# Fitting a helical minibinder to a STAS/SEC14 domain-containing protein

A helical surface rich in alanine and glycine offers a binder few side chains to grip, and any charges around it need suitable partners. That was the problem posed by this site on a STAS/SEC14 domain-containing protein from Parvularculaceae, approached with a 66-residue, three-helix minibinder. All structures and binding effects described here were computed, and however plausible, none was measured.

Target sequence: MPHETQWADHGIEWRYFGHVTADEARSADQAFYSDPRSDYARYQLIDLRDVTQLDFPESDQELSAAIDGAASYSVPWVRIGFIVPDDRFDKALELYIALISKTSWSAKTFTDPEAARRWCENDDESAMLKLRRRLALDA

Starting binder: SEEEEEEELEEAILEGFRALLEKTEKFGGLSFEEVMAVLEREDPEEYRRLRRILRAFERFRRRGRR

Computed backbone of the complex, before any changes:
């Protein structure tokens, strides 16, 4: 259950709180990808500062990374910023972040929400153009 | 059912991702895009198989856009 969803011009922001499960993360992914704005979104900003428990086992981290990895062939160089209160969620995000690092997308954790936003909204057109020229995916 | 179809698409996407990760390790850490370019030349049957899995993602995406 994402508590709040906020679309921006070139990205999406989620604010979670309380007890968050892998099913809720999967539902957010499906809702995002089913919205046409995901075709040109360049970042996902995921605010976990009010989360008390995050149940995100490795099998679900892998599935989330696989879905985003497949998306990376269509929309390269998306940045995913997790805003965390401290390092207690590192294990619940570790595999996802490692798997995403093998794609054109990037994922990082931040404790400073302004640093997360700046990193997510950064646009490196040169790298993005090079990847798009090398690889095109048909539906 | 729609729930069963969604799970089948997710499993297909996961299978494709695992196969690409395995190939990136075997090819000395090539990216997914680089692995697909190599397979297109060197193993077109495997390339076509992995292309079908990426098409499963497109169906997954389009199901919610009706």
């Amino acid at each position: 259950m994402p508590h709040e969803t906020q679309w921006a011009d070139h990205g999406i922001e989620w604010r979670y709180f309380g007890h968050v499960t892998a099913d809720e993360a999967r539902s957010a992914d499906q809702a995002f990808y089913s919205d046409p704005r995901s075709d040109y979104a360049r970042y996902q900003l995921i605010d976990l500062r009010d989360v008390t428990q995050l149940d995100f086992p490795e099998s679900d981290q892998e599935l989330s990374a696989a879905i985003d990895g497949a998306a990376s062939y269509s929309v390269p160089w998306v940045r995913i910023g997790f805003i965390v209160p401290d390092d207690r969620f590192d294990k619940a995000l570790e595999l996802y972040i490692a798997l995403i690092s093998k794609t054109s997308w990037s994922a990082k954790t931040f404790t400073d929400p302004e640093a997360a936003r700046r990193w997510c909204e950064n646009d490196d057109e040169s790298a993005m153009l090079k990847l798009r020229r090398r690889l095109a995916l048909d539906a | 059912s729609e729930e069963e179809e969604e799970e089948e698409l997710e499993e297909a996407i996961l299978e494709g991702f695992r196969a690409l990760l395995e190939k990136t390790e075997k090819f000395g850490g090539l990216s997914f895009e680089e692995v697909m370019a190599v397979l297109e030349r060197e193993d077109p049957e495997e390339y076509r198989r992995l292309r079908r899995i990426l098409r499963a993602f497109e169906r997954f995406r389009r199901r919610g856009r009706r």

Binder helices 1 and 3 lay against the target's nonpolar stretch around A66, I67 and A70, with helix 2 near target Y73 and T103. Each round edited the reference, meaning the best design so far, and was compared with it.

## Round 1: L14K/R65N

Carrying L14K/R65N, the binder formed a far weaker predicted interaction than the reference, with no reliable pose. In helix 1, L14 had packed against target E62. In helix 3, R65 had hydrogen-bonded to target S38 and the backbone of Y33 to D35, and formed a salt bridge with D39. Either replacement could have been responsible, and neither was kept.

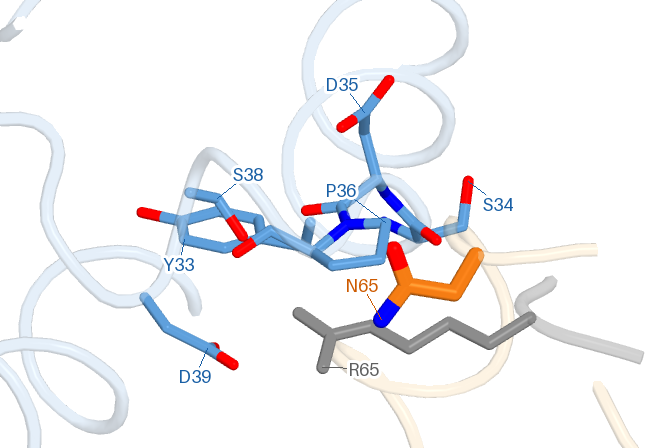
R65N laid onto the earlier pose near target Y33, S34, D35, S38 and D39, with the old side chain gray, the new one orange and target residues blue. In every panel, a dashed line is a polar contact in that particular model; the discussion ignores those that don't recur across predictions.

## Round 2: I13R/R61I

Bearing I13R/R61I, the binder was predicted to bind much less strongly, and its placement became uncertain. I13 had rested on target A66 and I67, while R61 had packed on Y33 and paired with D39. The edits plausibly put a charge on a nonpolar patch while removing one from beside an acid. Both were dropped.

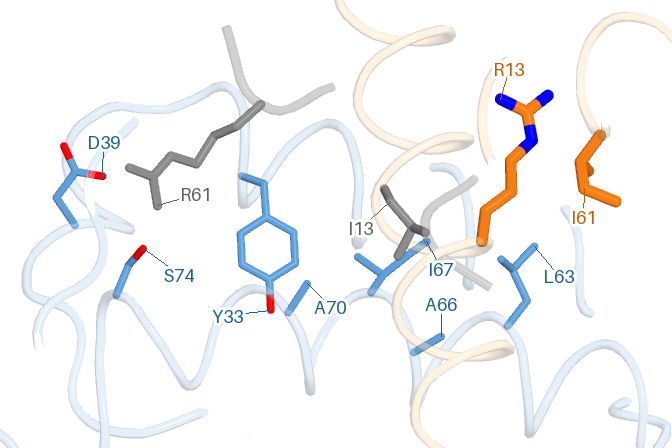
I13R/R61I laid onto the earlier pose near target Y33, D39, A66 and I67.

## Round 3: E34S/F57V

Introducing E34S/F57V gave no real shift in predicted binding, so the reference stayed. Binder E34 had only grazed target R134, and serine made no lasting contact. F57 had covered target Y33, I67, A70 and A71, whereas valine reached only A70. The pose moved and binder R61 gained contacts with target S34 and A71, perhaps compensating.

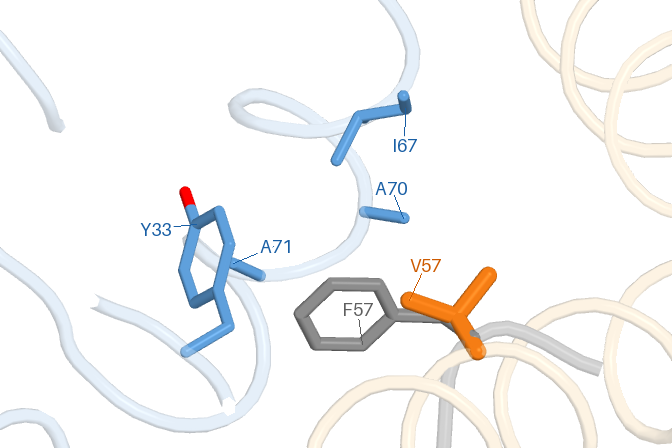
F57V with target Y33, I67, A70 and A71.

## Round 4: F17L/R55L

Consider F17L/R55L, which sharply worsened predicted binding and left no dependable pose. F17 had lain across target A65, A66 and L99, while R55 had no regular partner. Losing the broad ring, which suits a surface of small side chains, was the likelier cause. The pair was discarded.

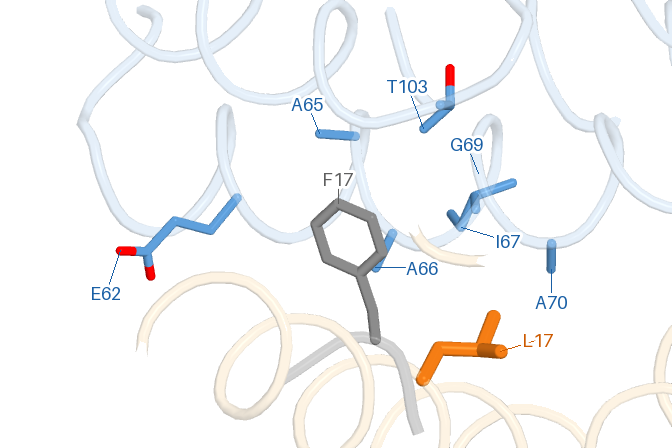
F17L with target A65, A66, G69 and T103.

## Round 5: L20E/E33F

With L20E/E33F, the modelled interaction was weaker than that of the reference, which was retained. L20 had brushed target Y73, and glutamate lost that touch. At binder position 33, phenylalanine kept the packing on Y73 and exchanged target L135 for S104 and L137. These contacts did not clearly explain the decline.

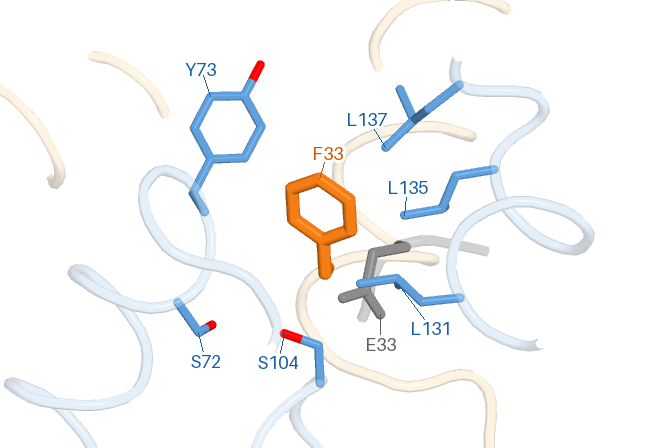
E33F with target Y73, S104, L135 and L137.

## Round 6: E6K/F32L

The binder bearing E6K/F32L bound with essentially unchanged predicted strength. E6 had hydrogen-bonded to target Q30, while lysine sat near the like-charged R26. F32 had packed on target T103, and leucine only skimmed it and Y73. Both original contacts appeared dispensable here, but the reference stood.

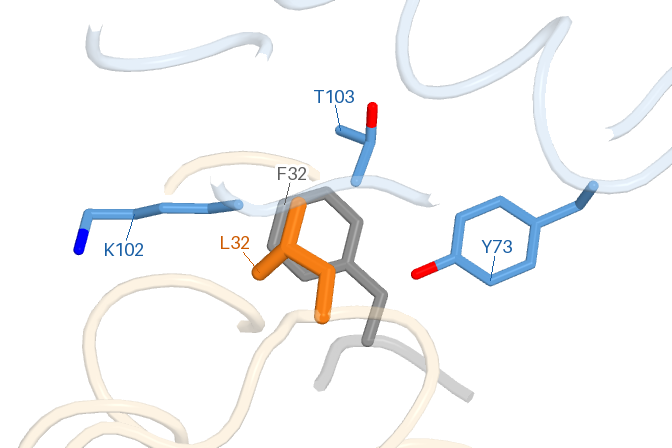
F32L with target Y73, K102 and T103.

## Round 7: L14K/F57Y

Introducing L14K/F57Y brought a steep decline in predicted binding, without a trustworthy pose. Lysine again replaced the leucine that packed on target E62, and tyrosine added a hydroxyl to the ring covering Y33, I67, A70 and A71. Neither was kept. An opposite charge near E62 evidently guaranteed nothing.

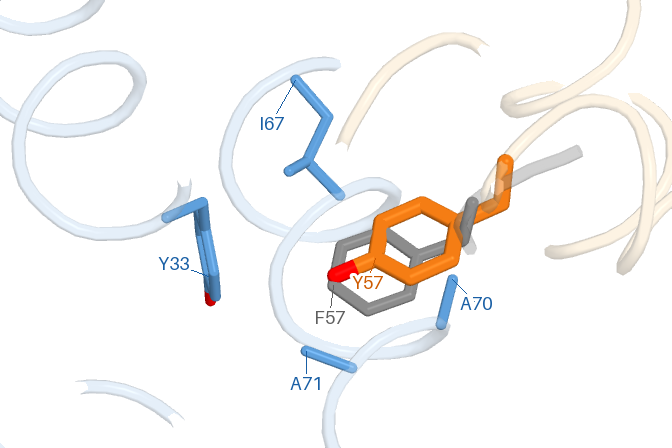
F57Y with target Y33, I67, A70 and A71.

## Round 8: L54I/F57Y

The pair L54I/F57Y tended to leave predicted binding alone and was not adopted. Isoleucine preserved leucine's packing on target A70 and Y73, while Y57 retained only I67 in a shifted pose. Since tyrosine was tolerated here, L14K became the stronger suspect in round 7.

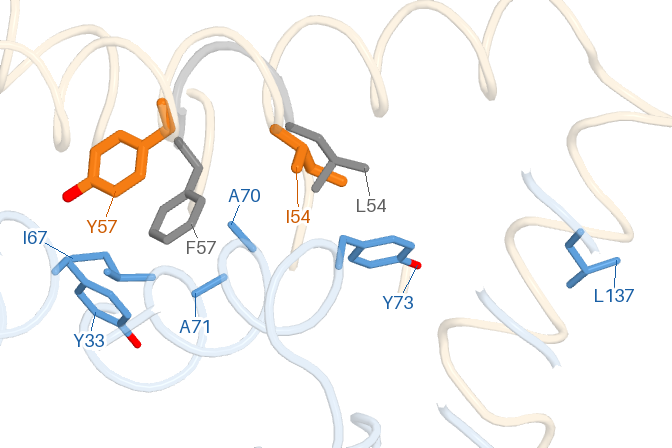
L54I/F57Y with target Y33, I67, A70, A71 and Y73.

## Round 9: F17R/L54M

Carrying F17R/L54M, the binder had a far weaker computed interaction and no well-defined pose, so the reference remained. Methionine was a mild replacement for L54 on target A70 and Y73. Arginine, however, brought a charge to where F17 had covered A65, A66 and L99, which again suggested a need for that ring.

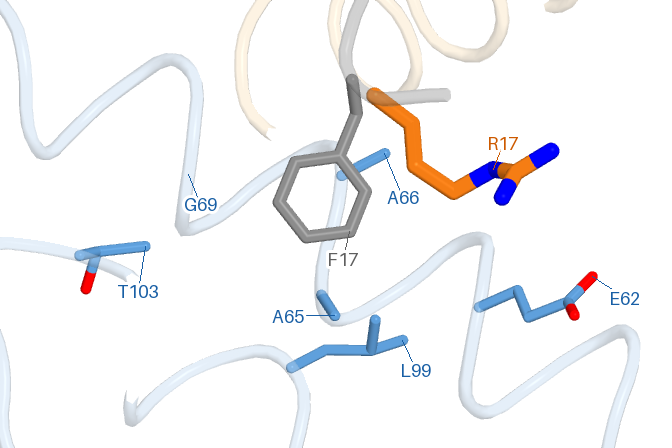
F17R with target A65, A66 and L99.

## Round 10: S31N/E33R

Bearing S31N/E33R, the binder was predicted to bind more strongly and became the reference. In a binder loop, N31 lightly touched target K102, where serine had lacked a partner. R33 gave up target L135 but kept its packing on Y73 and hydrogen-bonded to that residue's backbone. Arginine can donate to a carbonyl as glutamate cannot, which may have helped. Binder R61 also gained a hydrogen bond to target S38.

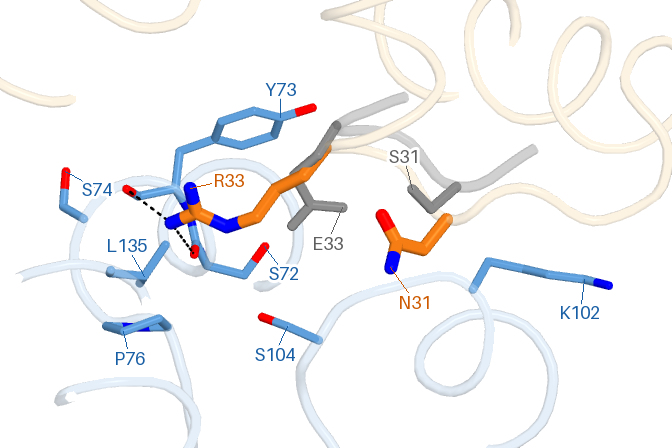
S31N/E33R with target Y73, K102 and L135.

## Round 11: E10R/F32Y

Introducing E10R/F32Y produced a large drop in predicted binding, and both edits were discarded. R10 still packed on target L63, but E10's salt bridge with R26 gave way to a probable repulsion. Y32 kept phenylalanine's T103 contact and backbone bond to target K102, trading packing on K102 for G69. The charge reversal was a plausible cause, though it was not tested alone.

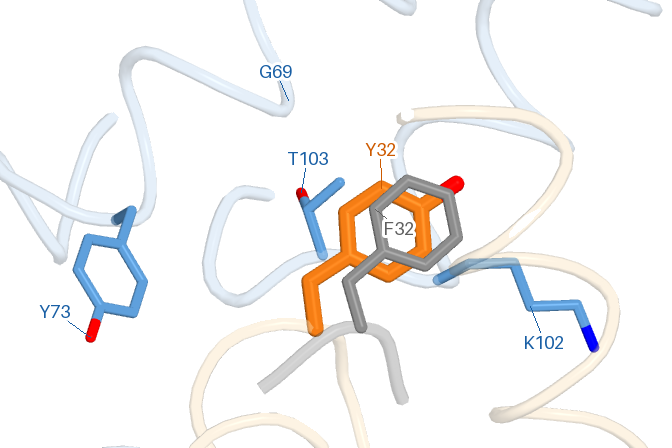
F32Y with target G69, K102 and T103.

## Round 12: L14Y/L54F

Next came L14Y/L54F, which greatly worsened modelled binding and was dropped. Y14 added a hydrogen bond to leucine's packing on target E62, and F54 sat on A70 and Y73 as leucine had. Binder E10 lost target L63, but the contacts offered little explanation for so large a decline.

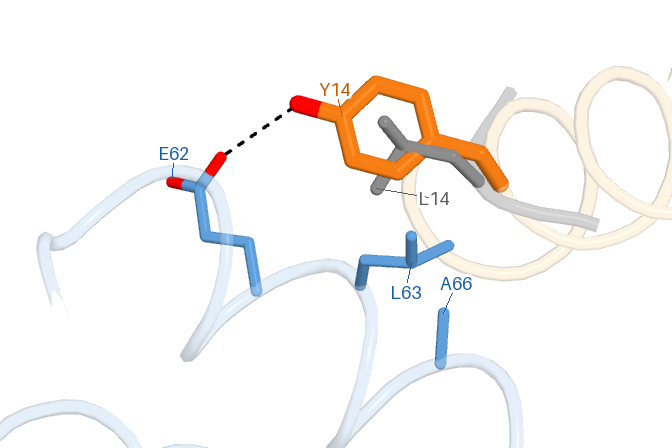
L14Y with target E62, L63 and A66.

## Round 13: L14I/F32H

With L14I/F32H, the predicted interaction fell far below that of the reference, which stayed. I14 packed on target L63 instead of E62. H32 lost the K102 contacts but hydrogen-bonded to target S72 and the G69 backbone, and packed on Y73 and T103. Binder L21 lost target L99, and R61 lost S38. The new polar bonds may not have repaid the disturbed packing.

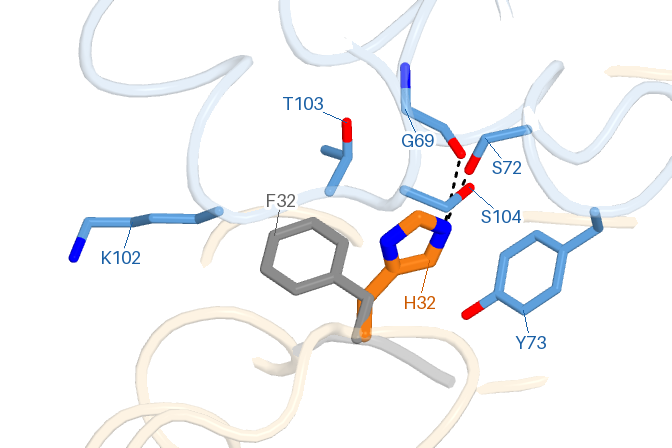
F32H with target G69, S72, Y73, K102 and T103.

## Round 14: F60W/R65A

The binder bearing F60W/R65A bound more strongly in the prediction and took over as the reference. F60 had been only just touching target Q30, whereas tryptophan spread across R26, D29, Q30, Y33 and I67, with a backbone hydrogen bond to Q30. Alanine surrendered R65's whole polar network and merely grazed target S34, to which binder G64 now hydrogen-bonded. The larger ring probably outweighed that loss, although the edits were not separated.

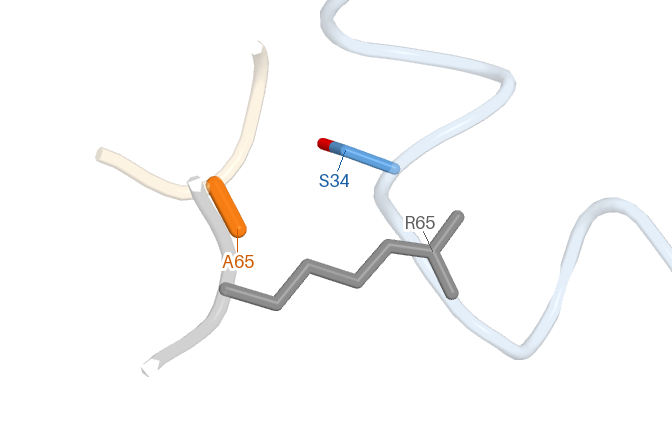
R65A beside target S34, with the old binder laid onto the new pose.

## Round 15: R18Y/L54F

Introducing R18Y/L54F improved predicted binding, and this design became the reference. Y18 replaced a salt bridge to target E62 with a hydrogen bond and packed on both E62 and L99, so tyrosine plausibly suited this mixed surface. F54 kept target A70 and Y73. Binder F17 gained G69 and T103, while L21 and N31 lost some packing. L54F had also appeared in round 12, which now cast suspicion on L14Y.

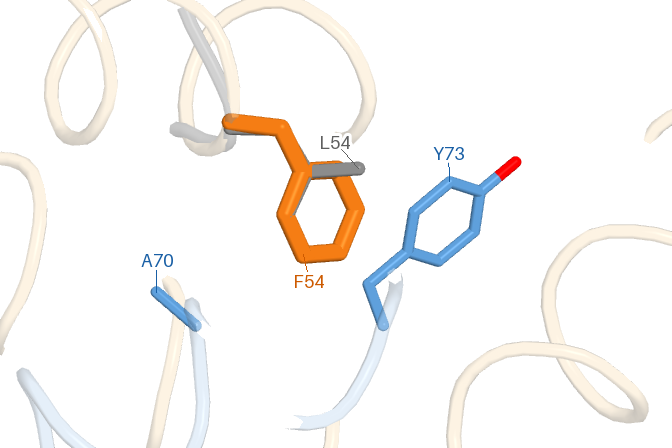
L54F with target A70 and Y73.

## Round 16: Y18R/F32T

Consider Y18R/F32T, which left predicted binding about where it was and was not kept. R18 restored the salt bridge to target E62 but gave up L99. T32 exchanged packing on target G69 for a backbone hydrogen bond with K102. Binder N31 regained target T103 and S104, and R33 moved from Y73 to the S72 backbone, so gains and losses may have balanced.

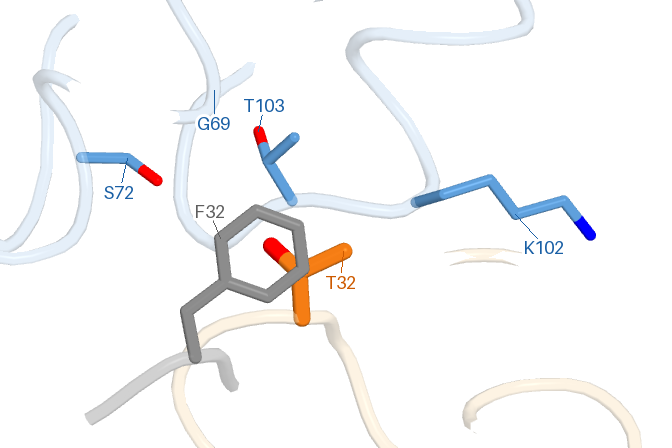
F32T with target G69, S72, K102 and T103.

## Round 17: E3A/Y18R

Carrying E3A/Y18R, the binder formed a weaker predicted interaction than the reference, which was retained. Position 3 had no consistent target contact either way. R18 again paired with target E62 without reaching L99, and binder F17 lost G69 and T103, though L21 and F32 gained contacts. This suggested an advantage for Y18, but round 16 indicated that it depended on context.

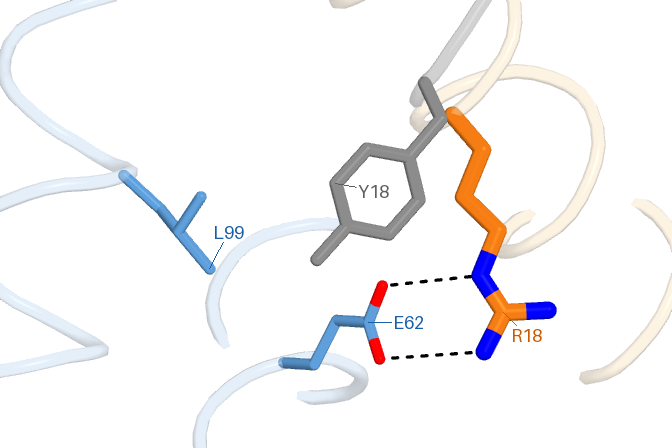
Y18R with target E62 and L99.

## Round 18: F32Y/R61L

Bearing F32Y/R61L, the binder was expected to bind far less strongly, so neither edit was adopted. Y32 added target Y73, T103 and a backbone bond with K102 to the G69 contact. L61 still packed on target Y33 but lost arginine's bonds to the Y33 backbone, S38 and D39. With R65 already gone, this probably left D39 unpartnered, although F32Y had also featured in an earlier decline.

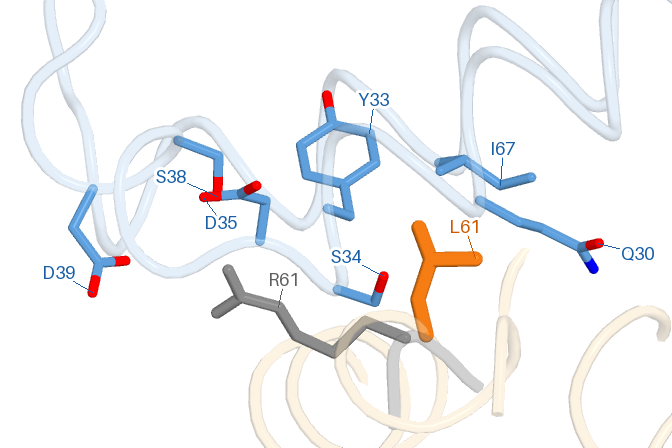
R61L with target Y33, S38 and D39.

## Round 19: E6M/E10I

Introducing E6M/E10I caused a large decline in predicted binding, leaving the reference in place. M6 lost the hydrogen bond to target Q30, and I10 scarcely reached L63, on which E10 had packed. Binder I13, L14 and F17 each lost packing too, despite gains at L21 and F32. Removing two acids near target R26 may have unsettled helix 1.

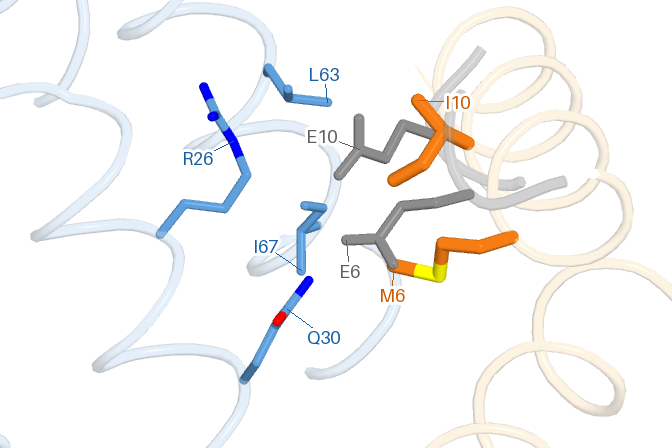
E6M/E10I with target R26, Q30, L63 and I67.

## The resulting design

The best design came from round 15 and carried R18Y/S31N/E33R/L54F/F60W/R65A. Its predicted binding was far better than that of the starting binder, and its interface was modelled with confidence.

Final binder: SEEEEEEELEEAILEGFYALLEKTEKFGGLNFREVMAVLEREDPEEYRRLRRIFRAFERWRRRGAR

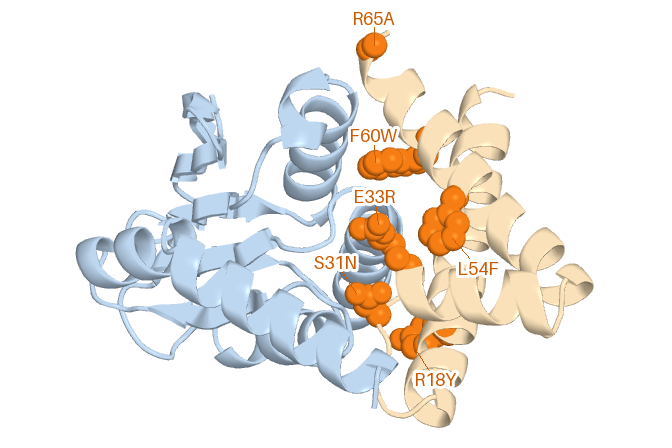
The whole final complex, with the target pale blue, the binder pale orange and side chains that differ from the start as orange spheres.

## What this target wants

Because edits came in pairs, these preferences are inferences. The predictions favored a nonpolar center, with binder I13 on target A66 and I67, leucine at 14 against E62 and A66, and phenylalanine at 17 over A65, A66, G69 and L99. Binder F54 and F57 continued that surface across target A70, though both positions tolerated some other side chains. Large aromatics were favored at the edges, with W60 along the target helix from R26 to Y33, and Y18 spanning E62 and L99.

Among polar residues, the predictions favored arginine at binder position 61, facing target S38 and D39, and at 33, beside target Y73. They also favored keeping glutamate at 10, near target R26 and L63, whereas R65 could be spared alongside W60.

They argued against replacing binder L14 or F17, placing a charge at 13, or making 61 nonpolar. Position 32 accepted leucine or threonine, but tyrosine and histidine appeared only in designs predicted to bind much more weakly. An added hydrogen bond was not enough to expect an improvement, especially when packing elsewhere was lost.